Designing a minibinder against Rodentibacter prephenate dehydratase

The target was prephenate dehydratase from Rodentibacter, possibly a single domain of it.

Target sequence: MIITTLGDNAYPSTCSYLAAQKQYLGEKIILLDSFEACLESLKIGNSDISIIPAAYPKLNSIIMDDNFEINNTFIHKIPDLVLSCKYNENEFSCLYYHIATQILLKKISKSYKNKQLVNSNTEAALKVKSSSSYDLCITNRFCAEQQSLIILQILRKELKMPFLCFSKKEKK

Starting binder sequence: NLSPLEQFRALIAAAKNYNEADAFYEDFKARFEKDTGISFVDYFSKEERDEQADLILAAQYKQ

Here is the predicted structure of the unmutated complex.
């Protein structure tokens, strides 16, 4: 069985990857750079299941898409969602975040000049790690620790996240 | 003689961090499937795989 979800195969650290590994250890898990890419892999027959968190803002459009069906759901406690940086400052240049965490921007206690959407929590942390400027990210605690980032603030603690397992809809 | 599950536990316990634990898991899975001809998901129960996943993830809290 081939499972797809959001992430980076070089740094497998997204909430949805960790959930997929916990639920489906031993299965082949392929990480792609968007949930839309995961769904495309179902359509073209390159995967069997795409795992998408309920907090994904575009979930309704996926549920209503006749090409897909939900064949399973499960709940997984995700790592804490955190505000992280490389160097602790009072003011930051750019905040990197994935759209699934957009609602958490209102909780941020630090100042930043700009914000930029990225494709995953992993990418957000990697951009901060590799940056030559003072940047922020919203990411998960697992990914922040993997990249040795400072955790400035816990934005959401001990969240039990529902995950939906999508497959290509079979013909009648 | 250690069972495959006991071998897995010992291997992951030796990992220094998550990245090493994940690499050890992938190597174990590949060697186990090659040596036995049985897939990892067919040999280990769901309960065993749940424990194994928890062990891999727990490696993130090592020094």
């Amino acid at each position: 069985m081939i499972i797809t979800t959001l992430g980076d195969n070089a740094y497998p650290s997204t909430c949805s990857y960790l959930a997929a590994q916990k639920q489906y250890l031993g299965e082949k898990i392929i990480l792609l750079d968007s949930f839309e890419a995961c769904l495309e892999s179902l359509k073209i027959g390159n995967s069997d299941i795409s795992i998408i968190p309920a907090a994904y803002p575009k979930l309704n459009s996926i549920i209503m898409d006749d090409n897909f069906e939900i064949n399973n759901t499960f709940i997984h406690k995700i790592p804490d969602l955190v505000l992280s940086c490389k160097y602790n400052e009072n003011e930051f240049s750019c905040l990197y975040y994935h759209i699934a965490t957009q609602i958490l921007l209102k909780k941020i206690s630090k100042s930043y000049k700009n914000k930029q959407l990225v494709n995953s929590n992993t990418e957000a942390a990697l951009k901060v790690k590799s940056s030559s400027s003072y940047d922020l990210c919203i990411t998960n605690r697992f990914c922040a620790e993997q990249q040795s980032l400072i955790i400035l603030q816990i934005l959401r603690k001990e969240l039990k996240m529902p995950f939906l397992c999508f497959s290509k809809k079979e013909k009648k | 003689n250690l069972s495959p599950l006991e071998q897995f536990r010992a291997l992951i316990a030796a990992a220094k961090n998550y990245n090493e634990a994940d690499a050890f898991y992938e190597d174990f899975k590949a060697r186990f499937e090659k040596d036995t001809g049985i897939s990892f998901v067919d040999y280990f129960s769901k309960e065993e795989r749940d424990e194994q996943a928890d062990l891999i993830l727990a490696a993130q809290y090592k020094q």

Nothing here was measured: every structure and every effect on binding is a prediction.

The first variant carried the binder substitution K29Y, which was a large predicted loss for binding. K29, in the binder's second helix, had rested against target G26. With tyrosine there, the binder could not be placed on the target with confidence. Glycine offers only backbone to lean on, and a flexible lysine may fit against it more easily than a broad ring. The starting design remained the running best.

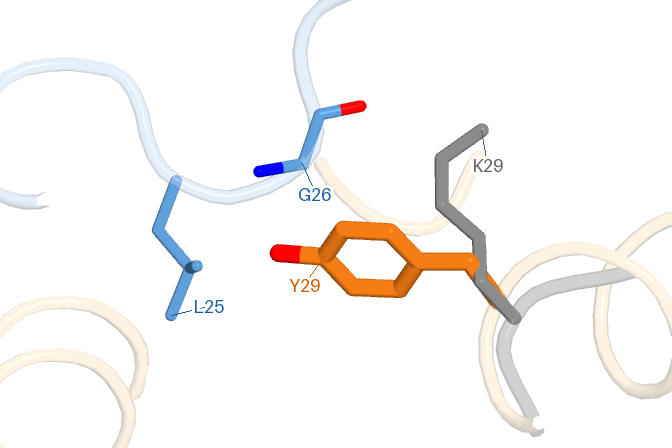
K29Y beside target L25 and G26, with the old side chain in gray, the new one in orange and target residues in blue. Throughout, dashed lines are the polar contacts of just the one model drawn; some don't hold up in repeat predictions, and the text doesn't count them.

Following D22L and A53K, the binder was predicted to bind much more weakly. D22, in helix 2, had hydrogen-bonded to target Q21, while A53, in helix 3, had nestled against target K22 and L25. No reliable complex emerged. A leucine side chain cannot make that hydrogen bond, and lysine brings bulk and positive charge next to a target lysine, so either substitution could have been responsible. Neither was kept.

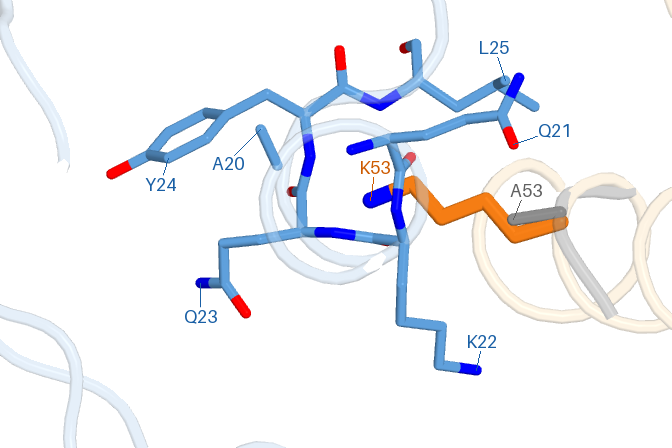
A53K, overlaid on the earlier design's pose, near target Q21, K22 and L25.

Given R49I, modelled binding dropped sharply. R49, in helix 3, had lain against target L25 and hydrogen-bonded to its backbone, and the variant had no dependable binding position. Arginine can reach a backbone carbonyl with its polar tip, which the shorter, nonpolar isoleucine cannot do. That probably contributed to the loss, and arginine stayed.

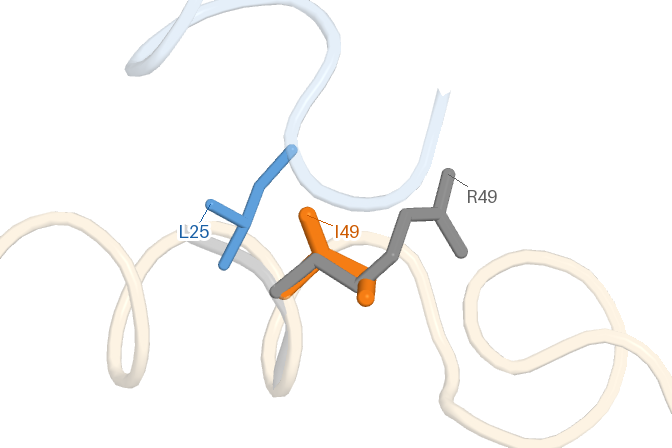
R49I and target L25, with the variant laid onto the earlier pose.

Our model suggested that Q52I hindered recognition of the target. Q52, in helix 3, had only grazed target L25, yet isoleucine left the binder's placement uncertain. So faint a contact does not explain the result, although a side chain that branches close to the backbone may have suited the helix less well. The substitution was dropped.

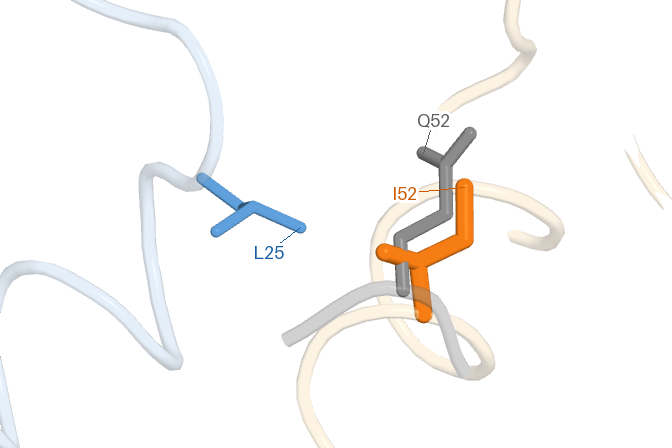
Q52I next to target L25.

The computed result for F40L was much weaker binding. F40, in the loop between binder helices 2 and 3, had covered target L25 and G26, and no convincing arrangement was found with leucine. Both residues are hydrophobic, which suggests that the size or flat face of the ring mattered. Phenylalanine was retained.

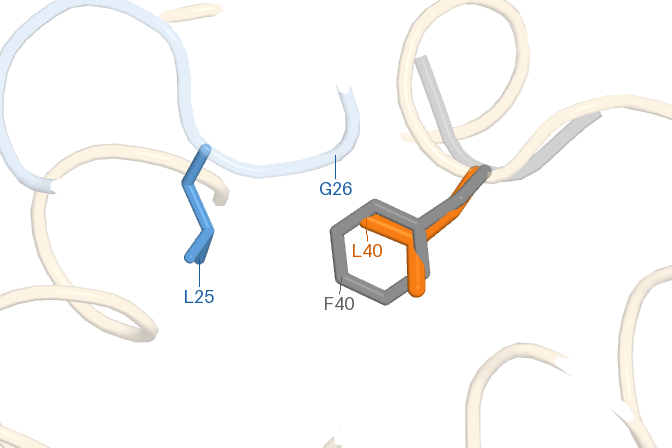
F40L, superimposed on the earlier pose, with target L25 and G26.

What Y18L and R49F did to predicted binding was weaken it greatly. Binder Y18, in helix 2, had combined a hydrogen bond to target Q21 with packing against target F142, and R49 had held the backbone of target L25. The new complex was too uncertain to interpret. Both substitutions removed hydrogen-bonding groups, but their effects could not be separated, and both were discarded.

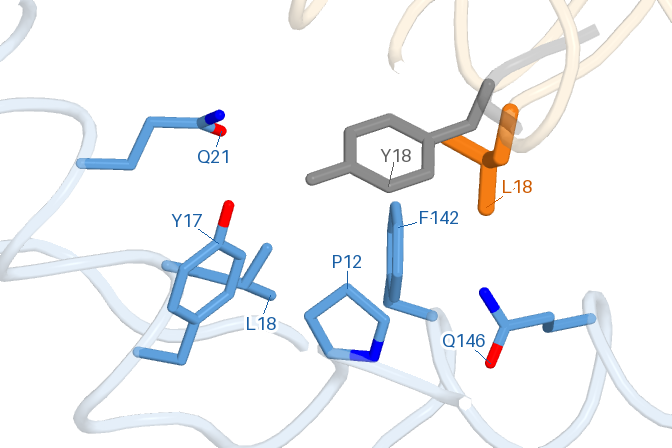
Y18L, laid onto the earlier pose, among target residues including Y17, L18, Q21 and F142.

F40K was a large loss for modelled binding. In place of the ring's contacts with target L25 and G26, there was no trustworthy fit at all. Burying a charged lysine against a leucine is costly, but since F40L had also fared badly, loss of the ring is the simpler explanation for both. The running best did not change.

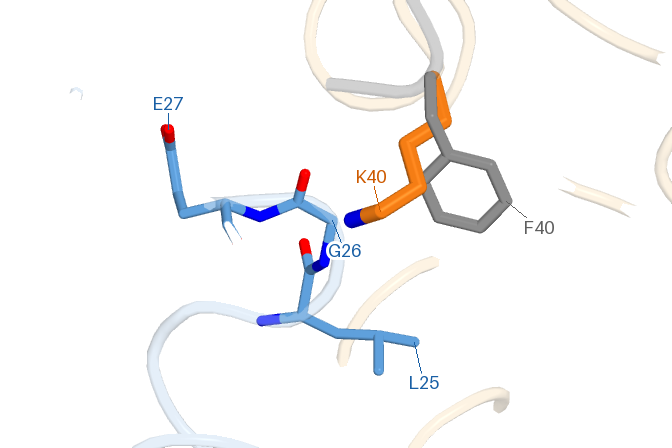
F40K, overlaid on the earlier pose, beside target L25, G26 and E27.

Following R49L, the binder was expected to bind far more weakly, and it could not be positioned reliably. Leucine suits a helix better than isoleucine and could in principle pack with target L25, but it cannot replace the hydrogen bond to that residue's backbone. Hydrophobic contact alone appeared insufficient here, and R49 again stayed.

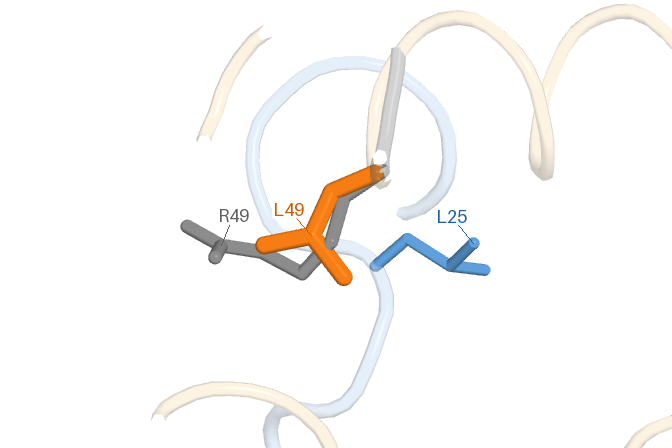
R49L near target L25, shown on the earlier design's pose.

Given A53E and I56W, predicted binding fell steeply. In helix 3, A53 had touched target K22 and L25, and I56 had also leaned on that leucine. The variant's placement was unresolved. Glutamate might seem a natural partner for the target lysine, but both substitutions added bulk where the helix lay close to the target, and either may have crowded it. The pair was set aside.

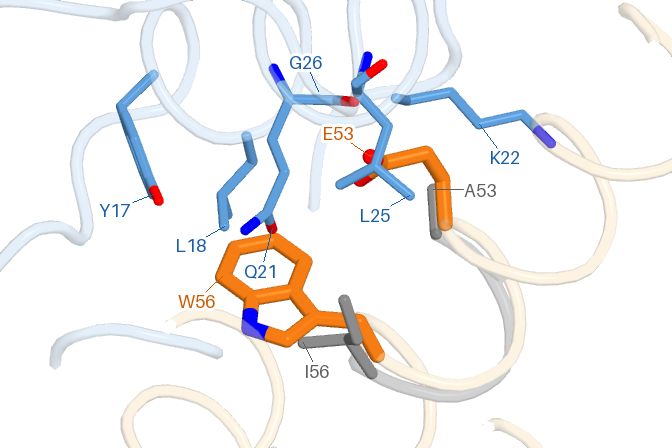
A53E and I56W, superimposed on the earlier pose, with target L18, Q21, K22 and L25.

Our model suggested that A53N strongly hindered recognition. The close approach of alanine to target K22 and L25 gave way to an uncertain complex. This time position 53 had changed alone, and even a modest, uncharged enlargement was poorly tolerated. A shortage of room would also fit the earlier lysine and glutamate variants. The starting design was still the running best.

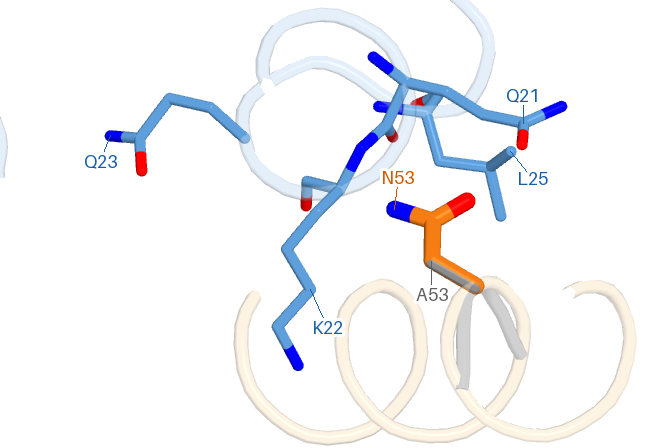
A53N, laid onto the earlier pose, facing target Q21, K22, Q23 and L25.

The computed result for Q52M was tighter binding. Methionine only brushed target L25, as glutamine had, so the contacts do not account for the gain. It is nonpolar like the isoleucine tried earlier, but unbranched and more at home in a helix, which might explain their opposite outcomes. This variant became the running best, and Q52M was carried forward.

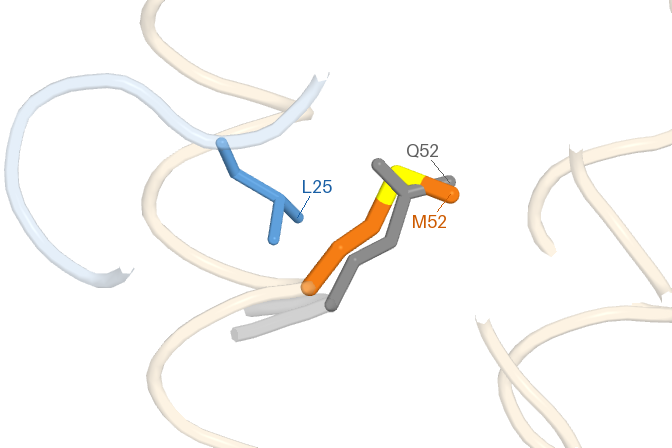
Q52M alongside target L25.

What K29Q and F40I did to modelled binding was weaken it severely. Binder K29 and F40 had both contacted target G26, with F40 also reaching target L25, and the variant yielded no credible complex. The result matched the other replacements of the F40 ring, although the shorter side chain at position 29 may have contributed. Neither substitution was adopted.

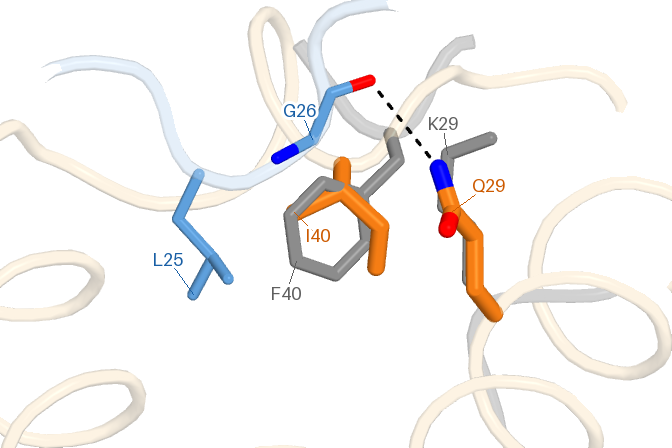
F40I and K29Q around target L25 and G26.

K46H was a predicted loss for binding. In the running best, K46 in helix 3 had hydrogen-bonded to the backbone of target Q23. Histidine made no lasting contact, probably because it lacked the reach. A salt bridge appeared between binder D50 and target K22 but apparently did not compensate, and lysine was kept.

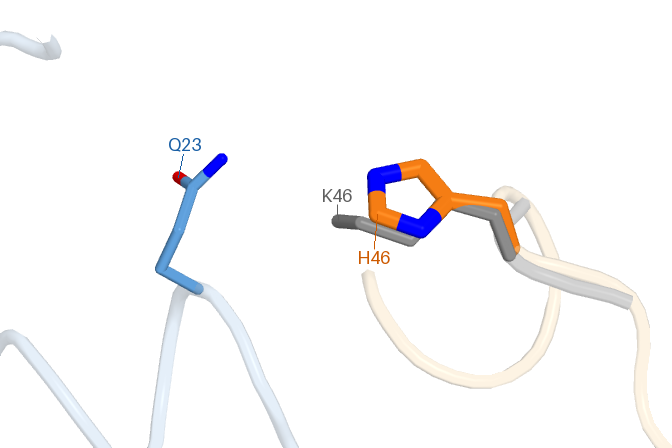
K46H beside target Q23.

Following D22N, the binder was predicted to bind more strongly. Both aspartate and asparagine hydrogen-bonded to target Q21 from helix 2, so no new partner explains the improvement. Asparagine is nearly the same size, but it is neutral and can donate as well as accept hydrogen bonds. It may therefore pair with the glutamine at a lower cost in shedding water. D22N joined Q52M in the running best.

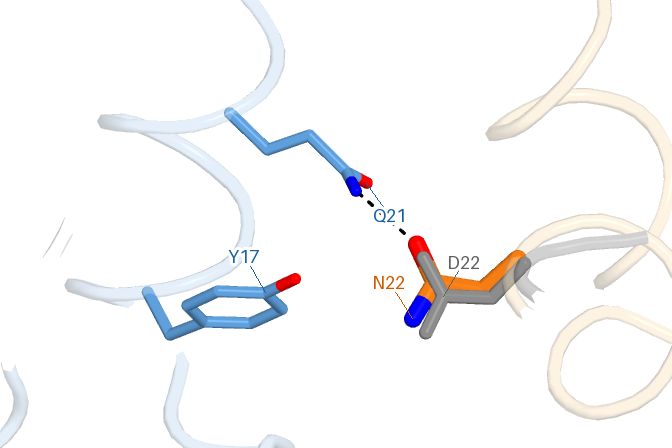
D22N with target Y17 and Q21.

Given S3P and Q60M, modelled binding rose substantially. Q60, near the end of helix 3, had merely skimmed target P79, F142 and E145, whereas methionine settled against target L18 and F142. A flexible, nonpolar side chain suits such a hydrophobic patch. Binder position 3, in a loop, had no persistent target contact before or after. Q60M is thus the likelier source of the gain, but it was not tested alone, and proline may have stiffened the start of the chain. Both entered the running best.

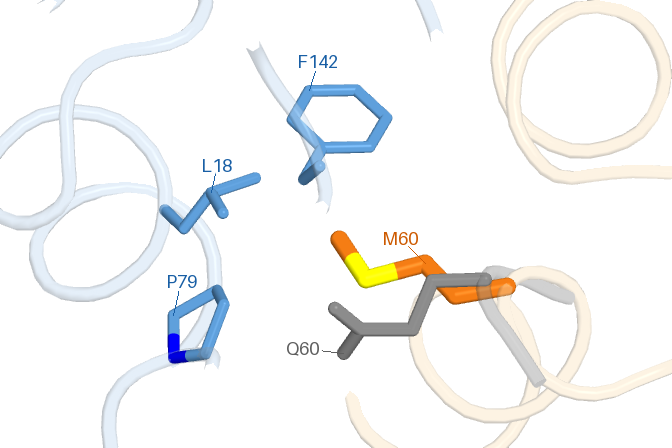
Q60M among target L18, P79 and F142.

Our model suggested that R49F and D50Q greatly hindered recognition. Phenylalanine lay against target L25 and G26 but gave up arginine's backbone hydrogen bond, while its helix 3 neighbour at position 50 stayed in only marginal contact with target K22. Elsewhere, binder K29, F40 and D54 lost their packing with target G26, L25 and K22, respectively. The new ring may have disturbed the surrounding fit, though a role for D50Q cannot be excluded. Neither was kept.

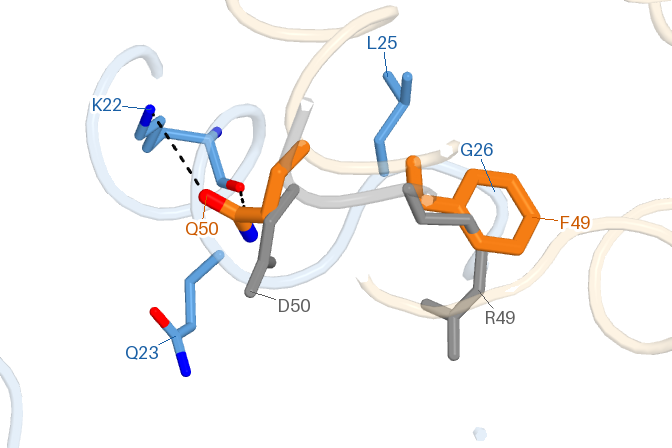
R49F and D50Q near target K22, Q23, L25 and G26.

The computed result for N19Q with V41A was weaker binding. N19, in helix 2, had hydrogen-bonded to target Q146, but glutamine found no steady partner. In the binder loop, V41 had spanned target G26 and E27, and the smaller alanine reached only G26. Either loss could have mattered, and the running best stood.

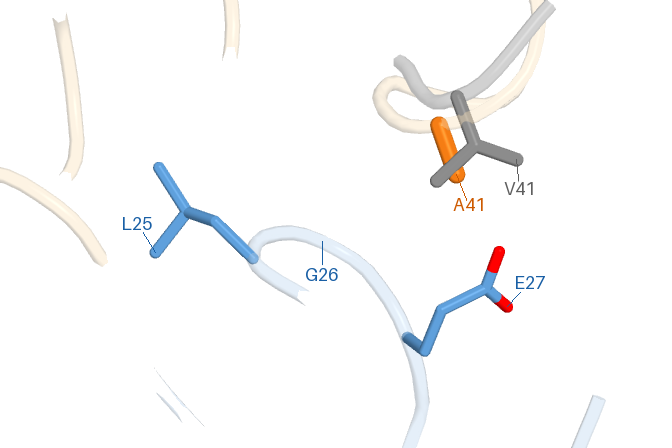
V41A beside target L25, G26 and E27.

What N19Q alone did to predicted binding was weaken it. The hydrogen bond to target Q146 again disappeared, leaving glancing contact with target F142 and Q146, although binder D50 gained a backbone hydrogen bond to target K22. Glutamine has the same amide as asparagine on a chain one carbon longer, which probably put it out of position. N19Q was enough to cause a loss and was dropped, while the effect of V41A itself remained unknown.

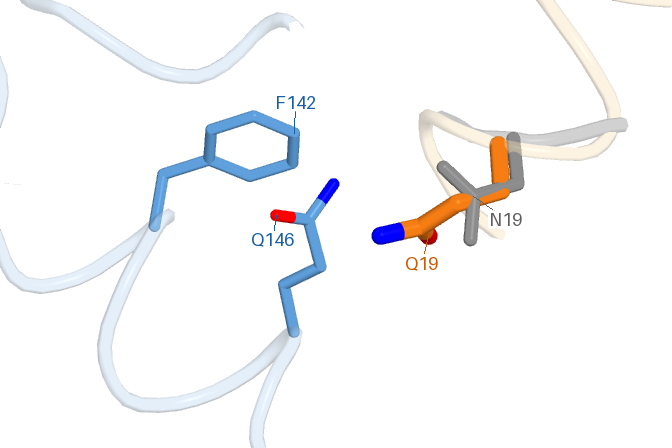
N19Q next to target F142 and Q146.

R49Y with M60P was a large predicted loss for binding. Tyrosine hardly reached target L25 and lacked the bond to its backbone, while proline kept contact with target F142 but not target L18. Binder Y18 lost its packing with target L18 and Q21, and binder N19 lost its bond to target Q146. New hydrogen bonds ran from binder Y18 to target Y17 and from binder K29 to the backbone of target G26, and binder Y61 met target F142. Proline may have distorted helix 3, but either substitution could have driven this rearrangement, and neither was retained.

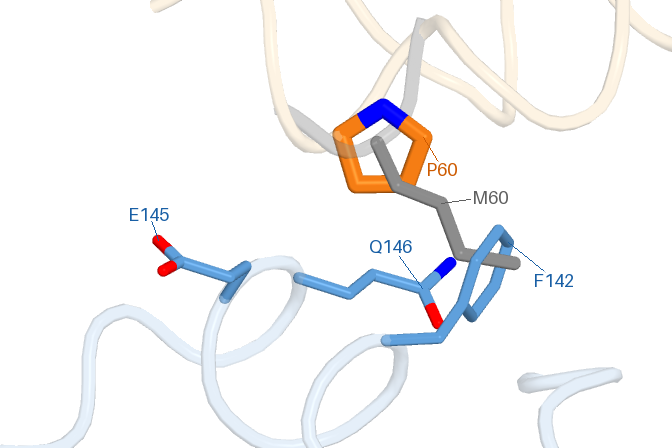
M60P with target F142, E145 and Q146, the old binder laid onto the new pose.

The best design overall carried S3P, D22N, Q52M and Q60M. It was predicted to bind far better than the start, with a confidently modelled interface.

Final binder sequence: NLPPLEQFRALIAAAKNYNEANAFYEDFKARFEKDTGISFVDYFSKEERDEMADLILAAMYKQ

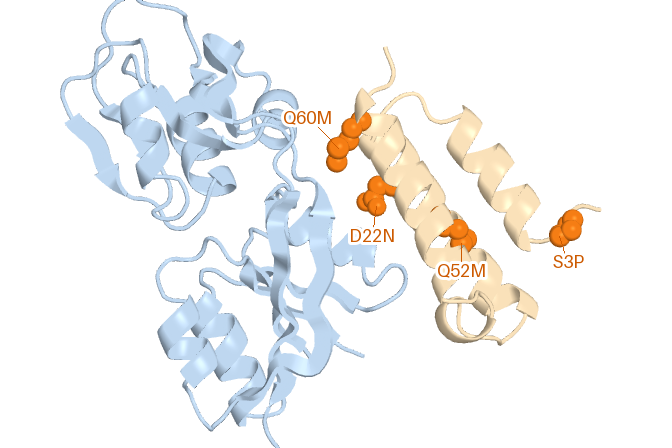
The whole final complex, with the target in pale blue, the binder in pale orange and side chains that differ from the start as orange spheres.

The predictions favor a binder that closely surrounds the target's L25 to E27 loop and hydrogen-bonds to exposed backbone. That means an aromatic ring at binder position 40, arginine at 49 for the backbone of target L25, lysine at 46 for that of target Q23, and a small alanine at 53. Binder Y25, K29, V41 and I56 complete the packing around the loop, while D54 forms a salt bridge with target K22, which binder L57 also touches. Methionine is favored at the edge, at position 52.

Along the target's helices, the predictions favor short, neutral amides at binder positions 19 and 22, facing target Q146 and Q21. They also favor binder Y18 and M60 over the hydrophobic patch of target L18 and F142, though those two positions were only changed in pairs with others. They argue against enlarging binder A53, removing the F40 ring, lengthening N19, placing tyrosine at 29 or isoleucine at 52, and trading a backbone hydrogen bond for hydrophobic bulk.